# Recognition of a DUF695 domain-containing protein by a minibinder

The target was a DUF695 domain-containing protein from Chitinophagaceae.

Target sequence: MKSEKATYVGFEFEVEGYPAIAIINTDLKNVEEQAQYTHSVFIEIMPDQYNEMGHPLEEEHDYLVAVEKEMIAYLESQTNSVHVGHTTVYRRREIIFYTKDPEPVQTFLEHFLSTIERENSFEIESDKEWQNVSAFYELL

Starting binder sequence: MDDVFQAIINAIFEYAKNHDLSAEELRELLERVEELRRRIEESGGKRGRIAATAAEVFLQAKLRRQ

Predicted starting complex, target first:
């Protein structure tokens, strides 16, 4: 299912006493579909403008959303990848995909993230059982 | 080392998923996941942070249902 037509759910929680939010694509809870995407893709972007609780201010939020949309557009159309969602924690936006194609995703992210004027990093790892995110889906 | 911490977080989640735990037991597990997150962050690791976040969300949601 493409993220454009997907239903997302939000979870409010706390990390080290600070409010945090996770936004998760509910259309990906099917285990048989999950098994097609063997690698987790974790992207971290540090906002430049944030409030006292470490959450991005409105303009910075809009920027982070635009960056995420560009990644979604490329990864869904040019690779075999699905968008799981993102978290907002103290001074970090964490974006999560799963992919069948770790090498082309690695190549794209190396280039794309190098153009971003925010501190960032990414990691791709094998996760055939979706262990990194299964707790989100258990709540659905 | 991050692999070890992540594996423990995943085991905590599976245990909490498959057992009907008291609020005190859930708080103890949440505290352990938070400690493991701090260790992962101290080592500069990324992979275990998502698992920690997901487990924390799960445990906090279960605590609210107590």
């Amino acid at each position: 299912m493409k993220s454009e037509k997907a239903t997302y759910v939000g979870f409010e929680f706390e990390v080290e006493g600070y409010p945090a939010i996770a936004i998760i694509n509910t259309d990906l809870k099917n285990v048989e579909e999950q098994a097609q995407y063997t690698h987790s893709v974790f992207i971290e972007i540090m906002p430049d403008q944030y409030n006292e609780m470490g959450h991005p201010l409105e303009e910075e939020h809009d920027y982070l959303v635009a960056v995420e949309k560009e990644m979604i557009a490329y990864l869904e159309s040019q690779t075999n990848s699905v968008h799981v969602g993102h978290t907002t924690v103290y001074r970090r936006r964490e974006i999560i995909f799963y992919t069948k194609d770790p090498e082309p995703v690695q190549t794209f992210l190396e280039h794309f993230l190098s153009t971003i004027e925010r501190e960032n990093s990414f990691e791709i790892e094998s996760d055939k059982e979706w262990q990194n995110v299964s707790a989100f889906y258990e709540l659905l | 080392m991050d692999d070890v911490f992540q594996a423990i977080i995943n085991a905590i989640f599976e245990y909490a998923k498959n057992h009907d735990l008291s609020a005190e037991e859930l708080r103890e597990l949440l505290e352990r996941v938070e400690e493991l997150r701090r260790r992962i962050e101290e080592s500069g690791g990324k992979r275990g942070r998502i698992a920690a976040t997901a487990a924390e969300v799960f445990l906090q949601a279960k605590l609210r249902r107590q």

Every structure and every effect on binding described here came from computation, not experiment.

## Helix 1, the loop and the target's strands

The first variant changed K to R at binder position 17, where the helix 1 lysine rested against target E138. Predicted affinity stayed about level with the starting design, which remained the reference, the best design so far. Arginine made the same contact, suggesting that either long, positive side chain served here.

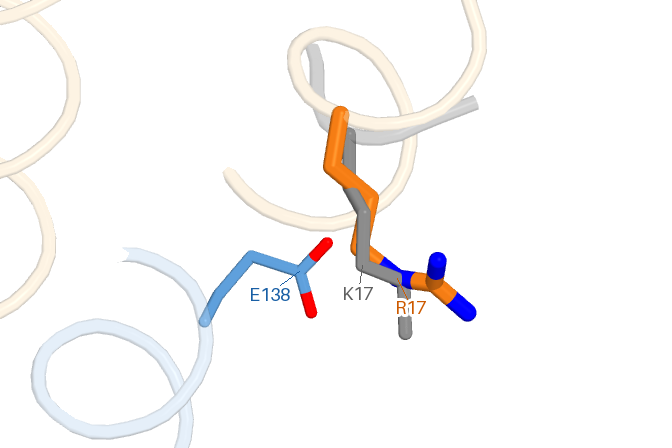
K to R at position 17 beside target E138, with the old side chain gray, the new one orange and the target blue. Only one of the repeated predictions is pictured each time, with dashes for its possible hydrogen bonds; the text goes by what most predictions agree on, which may be fewer bonds.

The next variant combined K to R at position 46 with E to D at position 56. The loop lysine had lain against target F42, S121 and E123, while the helix 3 glutamate grazed target E14 and V15. When binding was computed, the pair neither helped nor hurt, and was set aside. Binder R46 hydrogen-bonded to target S121 and the F122 backbone, and binder D56 met target F13. Gains and losses may have cancelled.

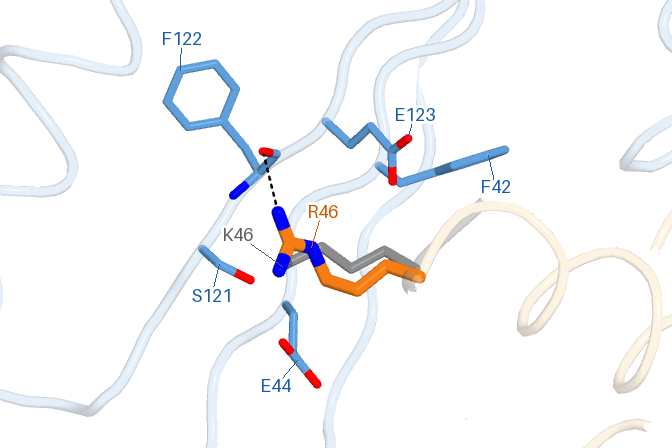
K to R at position 46, with target F42, S121, F122 and E123.

In helix 3, R to I at position 49 accompanied T to Q at position 53. The arginine had formed a salt bridge with target E44 close to target R92, and the threonine had touched target F13 and F136. This binder outperformed the reference in predicted binding and replaced it. Its I49 lay on target F42, while its Q53 kept the F13 contact and hydrogen-bonded to target T87 and E94. Less charge repulsion, nonpolar packing and the new bonds could each have contributed.

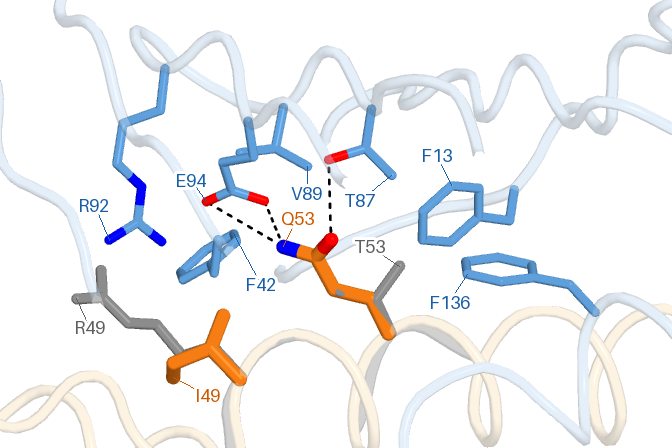
R to I at position 49 and T to Q at position 53, with target F13, F42, T87, R92 and E94.

A change of R to Y at position 37, in helix 2, replaced an arginine paired with target E16. The binder was predicted to be far looser than the reference. No reliable arrangement of the complex emerged, so the loss of charge pairing was only a possible explanation.

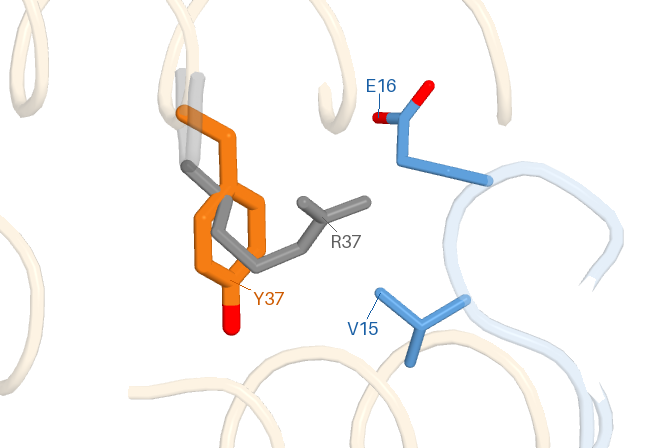
R to Y at position 37, overlaid on the earlier design's pose beside target V15 and E16.

## Helix 3 and the target's Q131 to L139 segment

Another variant made the change A to E at position 55, where alanine only brushed target A135. Predicted affinity worsened sharply, and the binder could not be placed with confidence. A larger, charged side chain may have been hard to accommodate beside the target's helix.

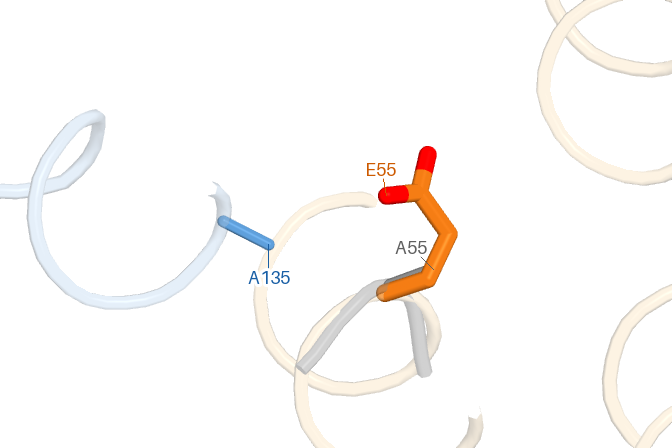
A to E at position 55, near target A135.

Next came A to L at position 51. This alanine sat against target N132, and their backbones shared a hydrogen bond. The change greatly hurt computed binding. Leucine only skimmed target Q131, N132 and A135, the backbone bond disappeared, and binder Q6 lost its hydrogen bonds to target E125 and N132. The added bulk probably held the chains apart.

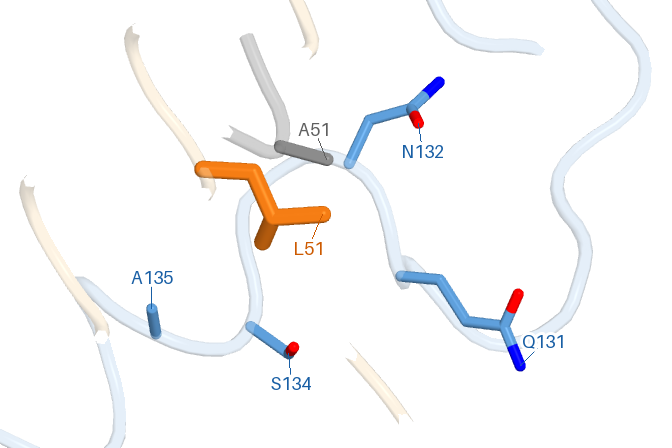
A to L at position 51, with target Q131, N132, S134 and A135.

The change E to L at position 41 was paired with A to F at position 61. The helix 2 glutamate had formed a salt bridge with target R92, and the helix 3 alanine had touched target L139. This binder roughly matched the reference in predicted binding and was not kept. Phenylalanine reached target F11 as well as L139, while leucine scarcely met target R92. Extra packing may have offset the salt bridges lost here and elsewhere.

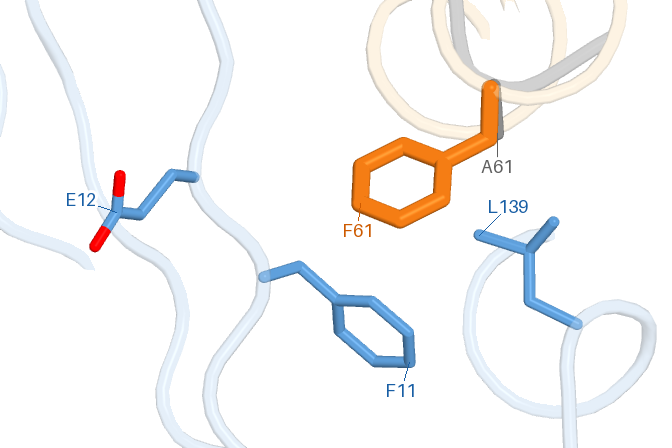
A to F at position 61, with target F11, E12 and L139.

## Helix 2 and the center of the interface

Position 41 was then changed alone, from E to R, reversing the charge that had paired with target R92. The binder was predicted to be tighter and became the reference. Its R41 formed salt bridges with target E44 and E94 and lay against R92 despite their like charges. Reaching the acidic residues apparently outweighed that repulsion, so the wider charge environment seemed to matter more than the original pair.

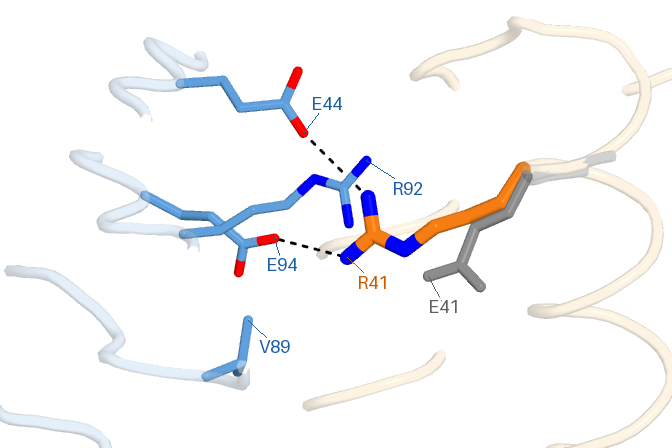
E to R at position 41, with target E44, V89, R92 and E94.

The change A to I at position 51 again replaced the alanine whose backbone bonded to target N132. Predicted affinity fell steeply. Isoleucine still touched N132, but both the backbone bond and the bond from binder Q6 to that residue were lost. New contacts between binder N10 and target Q131 evidently did not compensate. As with leucine, size was the likely problem.

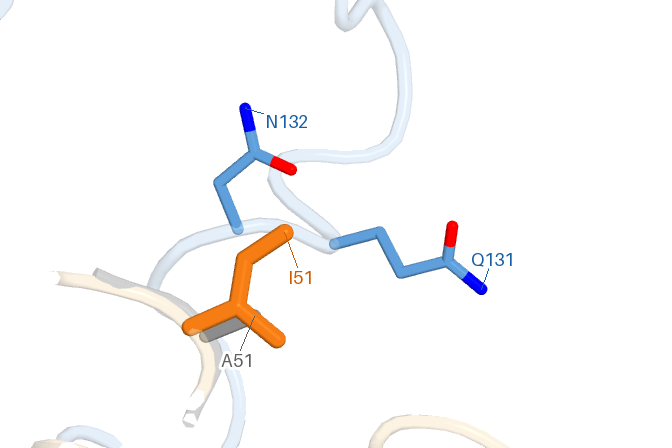
A to I at position 51, beside target Q131 and N132.

The following variant joined I to L at position 49 with E to D at position 56. Isoleucine had rested on target F42, and glutamate had made glancing contact with target V15. Together the changes severely hurt modelled binding. Leucine still met target F42, aspartate reached target F13, and binder A51 lost its packing against target N132. These modest shifts did not explain so large a decline, and neither change could be blamed alone.

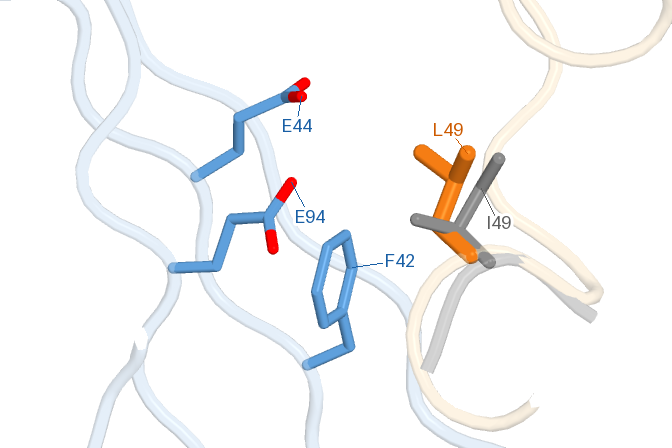
I to L at position 49, with target F42, E44 and E94.

Farther along helix 3, A to Y at position 54 came with F to N at position 58. The alanine had nestled against target A135 and F136, and the phenylalanine against target E138 and L139. This binder fell far short of the reference in predicted binding. Tyrosine reached target F42, T87, I96 and F136, and asparagine hydrogen-bonded to target E138 and the A135 backbone, while the salt bridges of binder helix 2 rearranged. Crowding at 54, lost aromatic packing at 58, or both may have outweighed the new contacts.

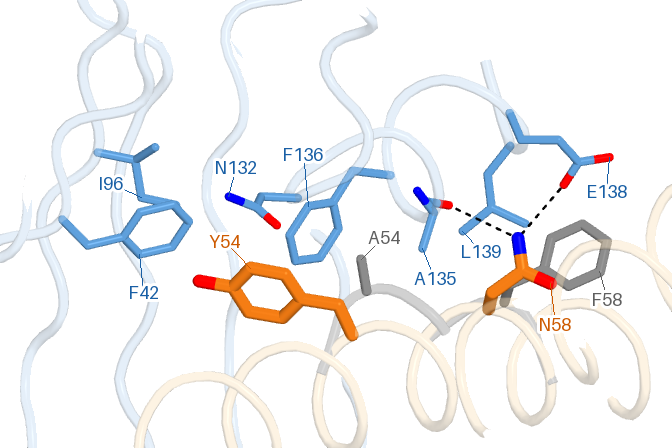
A to Y at position 54 and F to N at position 58, with target F42, I96, A135, F136, E138 and L139.

The change N to I at position 10 was combined with Q to L at position 53. The helix 1 asparagine had lightly touched target Q131, while the glutamine lay on target F13 and hydrogen-bonded to E94. The binder was predicted to be tighter, and both changes entered the reference. Its I10 settled against target Q131, and its L53 against target F13 and T87. Nonpolar packing plausibly repaid the lost hydrogen bond, although each change's share was unknown.

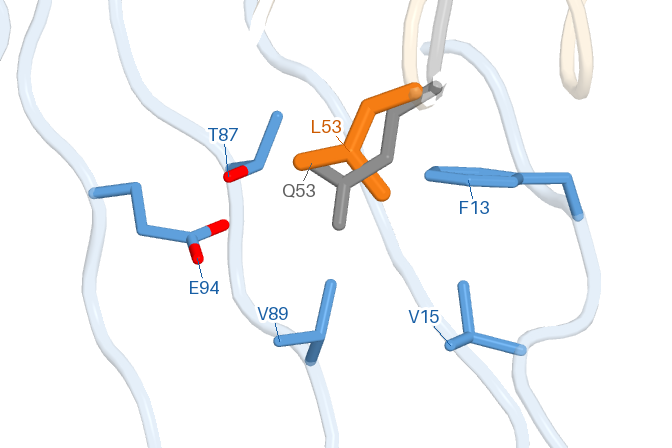
Q to L at position 53, with target F13, V15, T87, V89 and E94.

## Along the length of helix 3

The change I to L at position 50 altered a side chain lying against target F42, I96 and N132. Predicted affinity was maintained, and the reference kept isoleucine. Leucine preserved those contacts and added target V133, while binder L53 lost touch with target T87. The site appeared to accept either branched hydrocarbon.

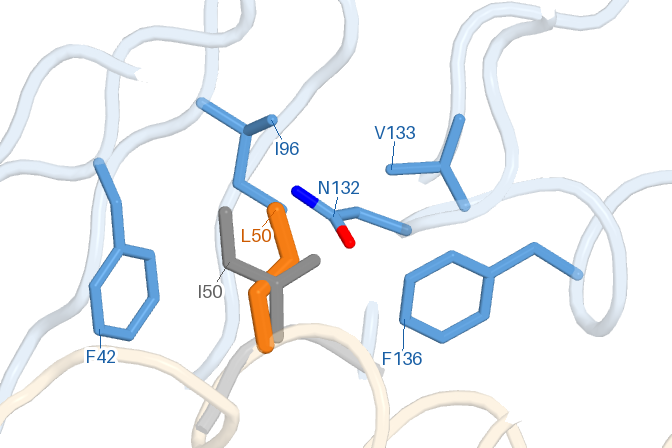
I to L at position 50, with target F42, I96, N132 and V133.

Near the binder's C terminus, R to A at position 65 shortened a residue with no persistent target contact. This neither helped nor hurt computed binding and was not retained. Alanine also made no lasting contact, consistent with a position outside the interface.

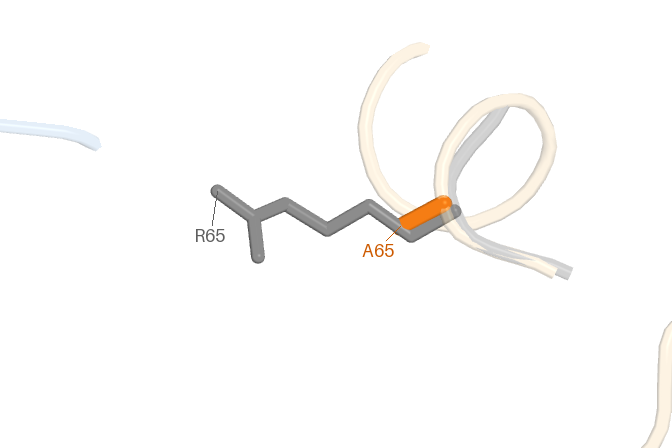
R to A at position 65, with no target residue near enough to draw.

The change F to G at position 58 removed the ring that lay against target E138 and L139. This binder underperformed the reference in predicted binding. Glycine hardly reached target L139, and contacts from binder F13 to target S134 and from binder A54 to target A135 vanished. The ring probably helped seat the binder on the target's helix, and glycine may also have made helix 3 less stable.

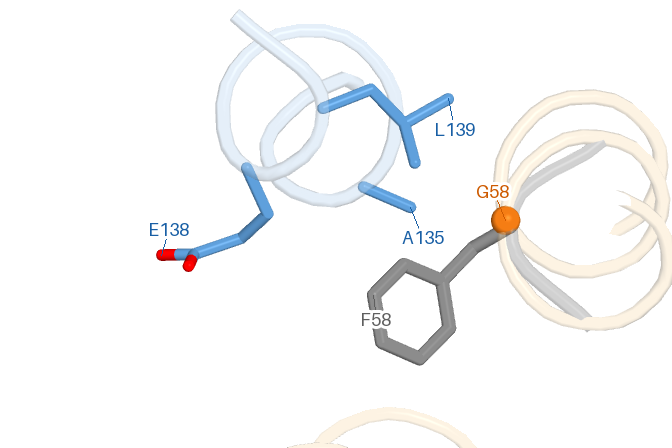
F to G at position 58, with target A135, E138 and L139.

## The charged margins and the adjoining nonpolar face

Acidic side chains were introduced by K to E at position 46 and A to D at position 51. The lysine had stretched across target F42, S121, F122 and E123, and the alanine still held its backbone bond to target N132. The binder was predicted to be far looser, with no trustworthy bound structure. Repulsion from target E123 and crowding at N132 were both plausible, but could not be separated.

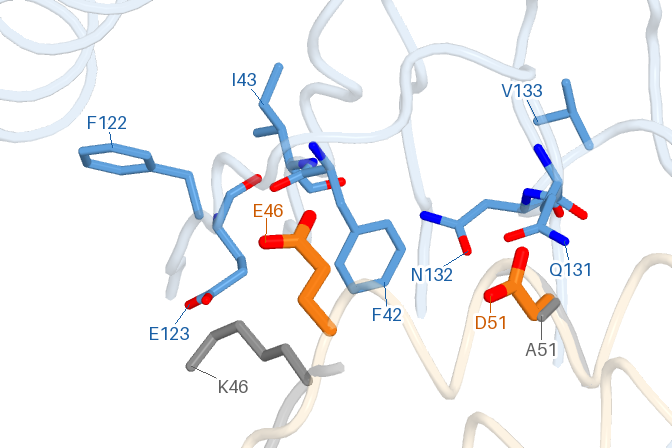
K to E at position 46 and A to D at position 51, overlaid on the earlier design's pose with target F42, F122, E123 and N132.

The changes D to E at position 3 and E to K at position 34 involved residues of helices 1 and 2 that did not consistently touch the target. Predicted affinity was essentially unchanged, and neither was adopted. Binder E3 stayed unengaged, while K34 formed a salt bridge with target E14. Such a peripheral ion pair may have added little because water competes for both charges.

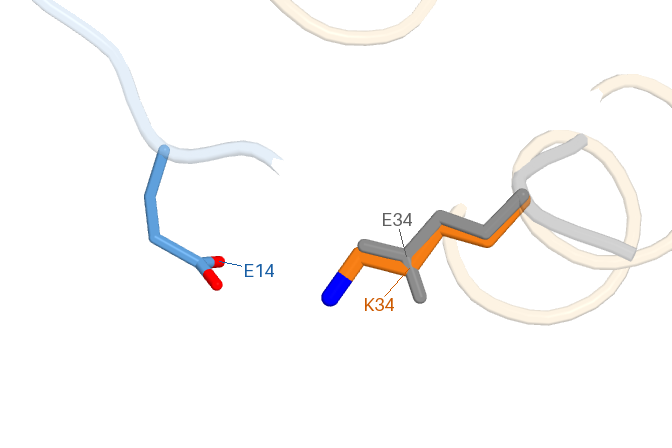
E to K at position 34, beside target E14.

Another variant paired K to R at position 17 with A to P at position 54. The lysine had touched target E138, and the alanine target A135 and F136. The pair hurt computed binding greatly. Arginine added a salt bridge to target E138 and proline a contact with target V133, but binder R41 lost its bridge to target E94, and binder K46 left target F42 and F122. Since the arginine alone had been neutral in the starting design, proline was the likelier cause, perhaps by distorting helix 3.

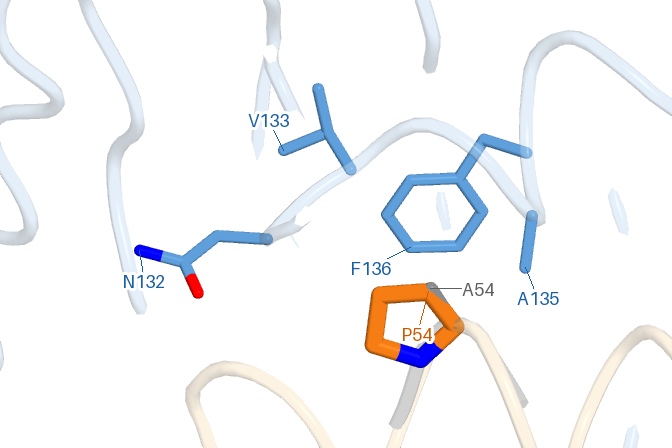
A to P at position 54, with target N132, V133, A135 and F136.

The change I to L at position 50 returned alongside L to M at position 53. The isoleucine had contacted target F42, I96 and N132, and the leucine target F13 and T87. This binder about matched the reference in predicted binding and did not replace it. Its L50 again added target V133, while M53 kept target F13 and traded T87 for V15. Methionine seemed an adequate nonpolar substitute.

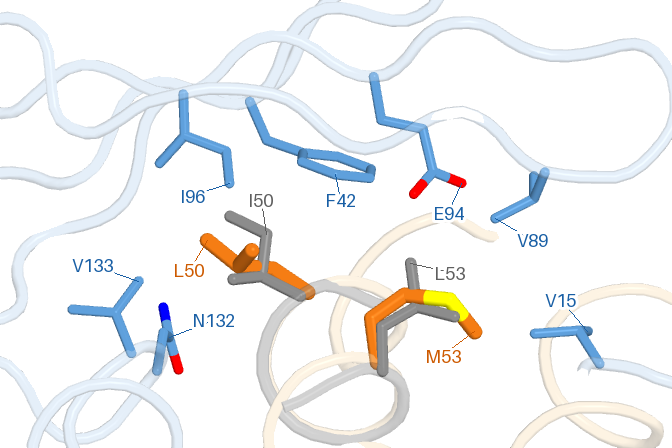
I to L at position 50 and L to M at position 53, with target V15, F42, I96, N132 and V133.

## The interface as a whole

The best design carried N to I at position 10, E to R at position 41, R to I at position 49 and T to L at position 53, the last by way of glutamine. It was predicted to bind far better than the starting design, and its interface was modelled with confidence.

Final binder sequence: MDDVFQAIIIAIFEYAKNHDLSAEELRELLERVEELRRRIRESGGKRGIIAALAAEVFLQAKLRRQ

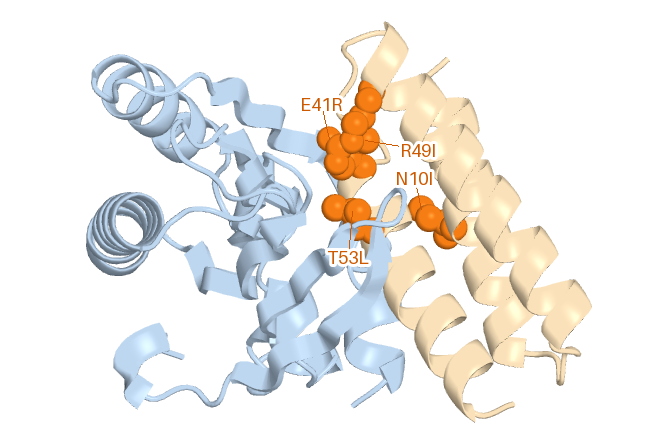
The final complex, with the target pale blue, the binder pale orange and side chains that differ from the start as orange spheres.

The predictions favored a largely nonpolar face on binder helix 3, laid across target F11, F13, F42, I96, F136 and L139. On the binder, this meant isoleucine at 49, isoleucine or leucine at 50, leucine or methionine at 53 and phenylalanine at 58, alongside the unvaried V57. Between them, alanine was preferred at 51 and 54, where the binder closely approached target N132, A135 and F136.

Around that face, the predictions favored positive side chains toward the target's acidic residues. Binder R41 paired with target E44 and E94, and binder R37 with target E16, while the binder loop kept K46 and R47 beside target E123. On binder helix 1, Q6 and I10 met the target loop at N132 and Q131, and position 17 accepted lysine or arginine.

The single changes to avoid were bulky residues at binder position 51, tyrosine at 37, glutamate at 55 and glycine at 58. Tyrosine or proline at 54, asparagine at 58, leucine at 49 with aspartate at 56, and acids at 46 and 51 were also disfavored, though only tested within pairs. Added contacts alone did not ensure better predicted binding, particularly when they disturbed the close fit of helix 3.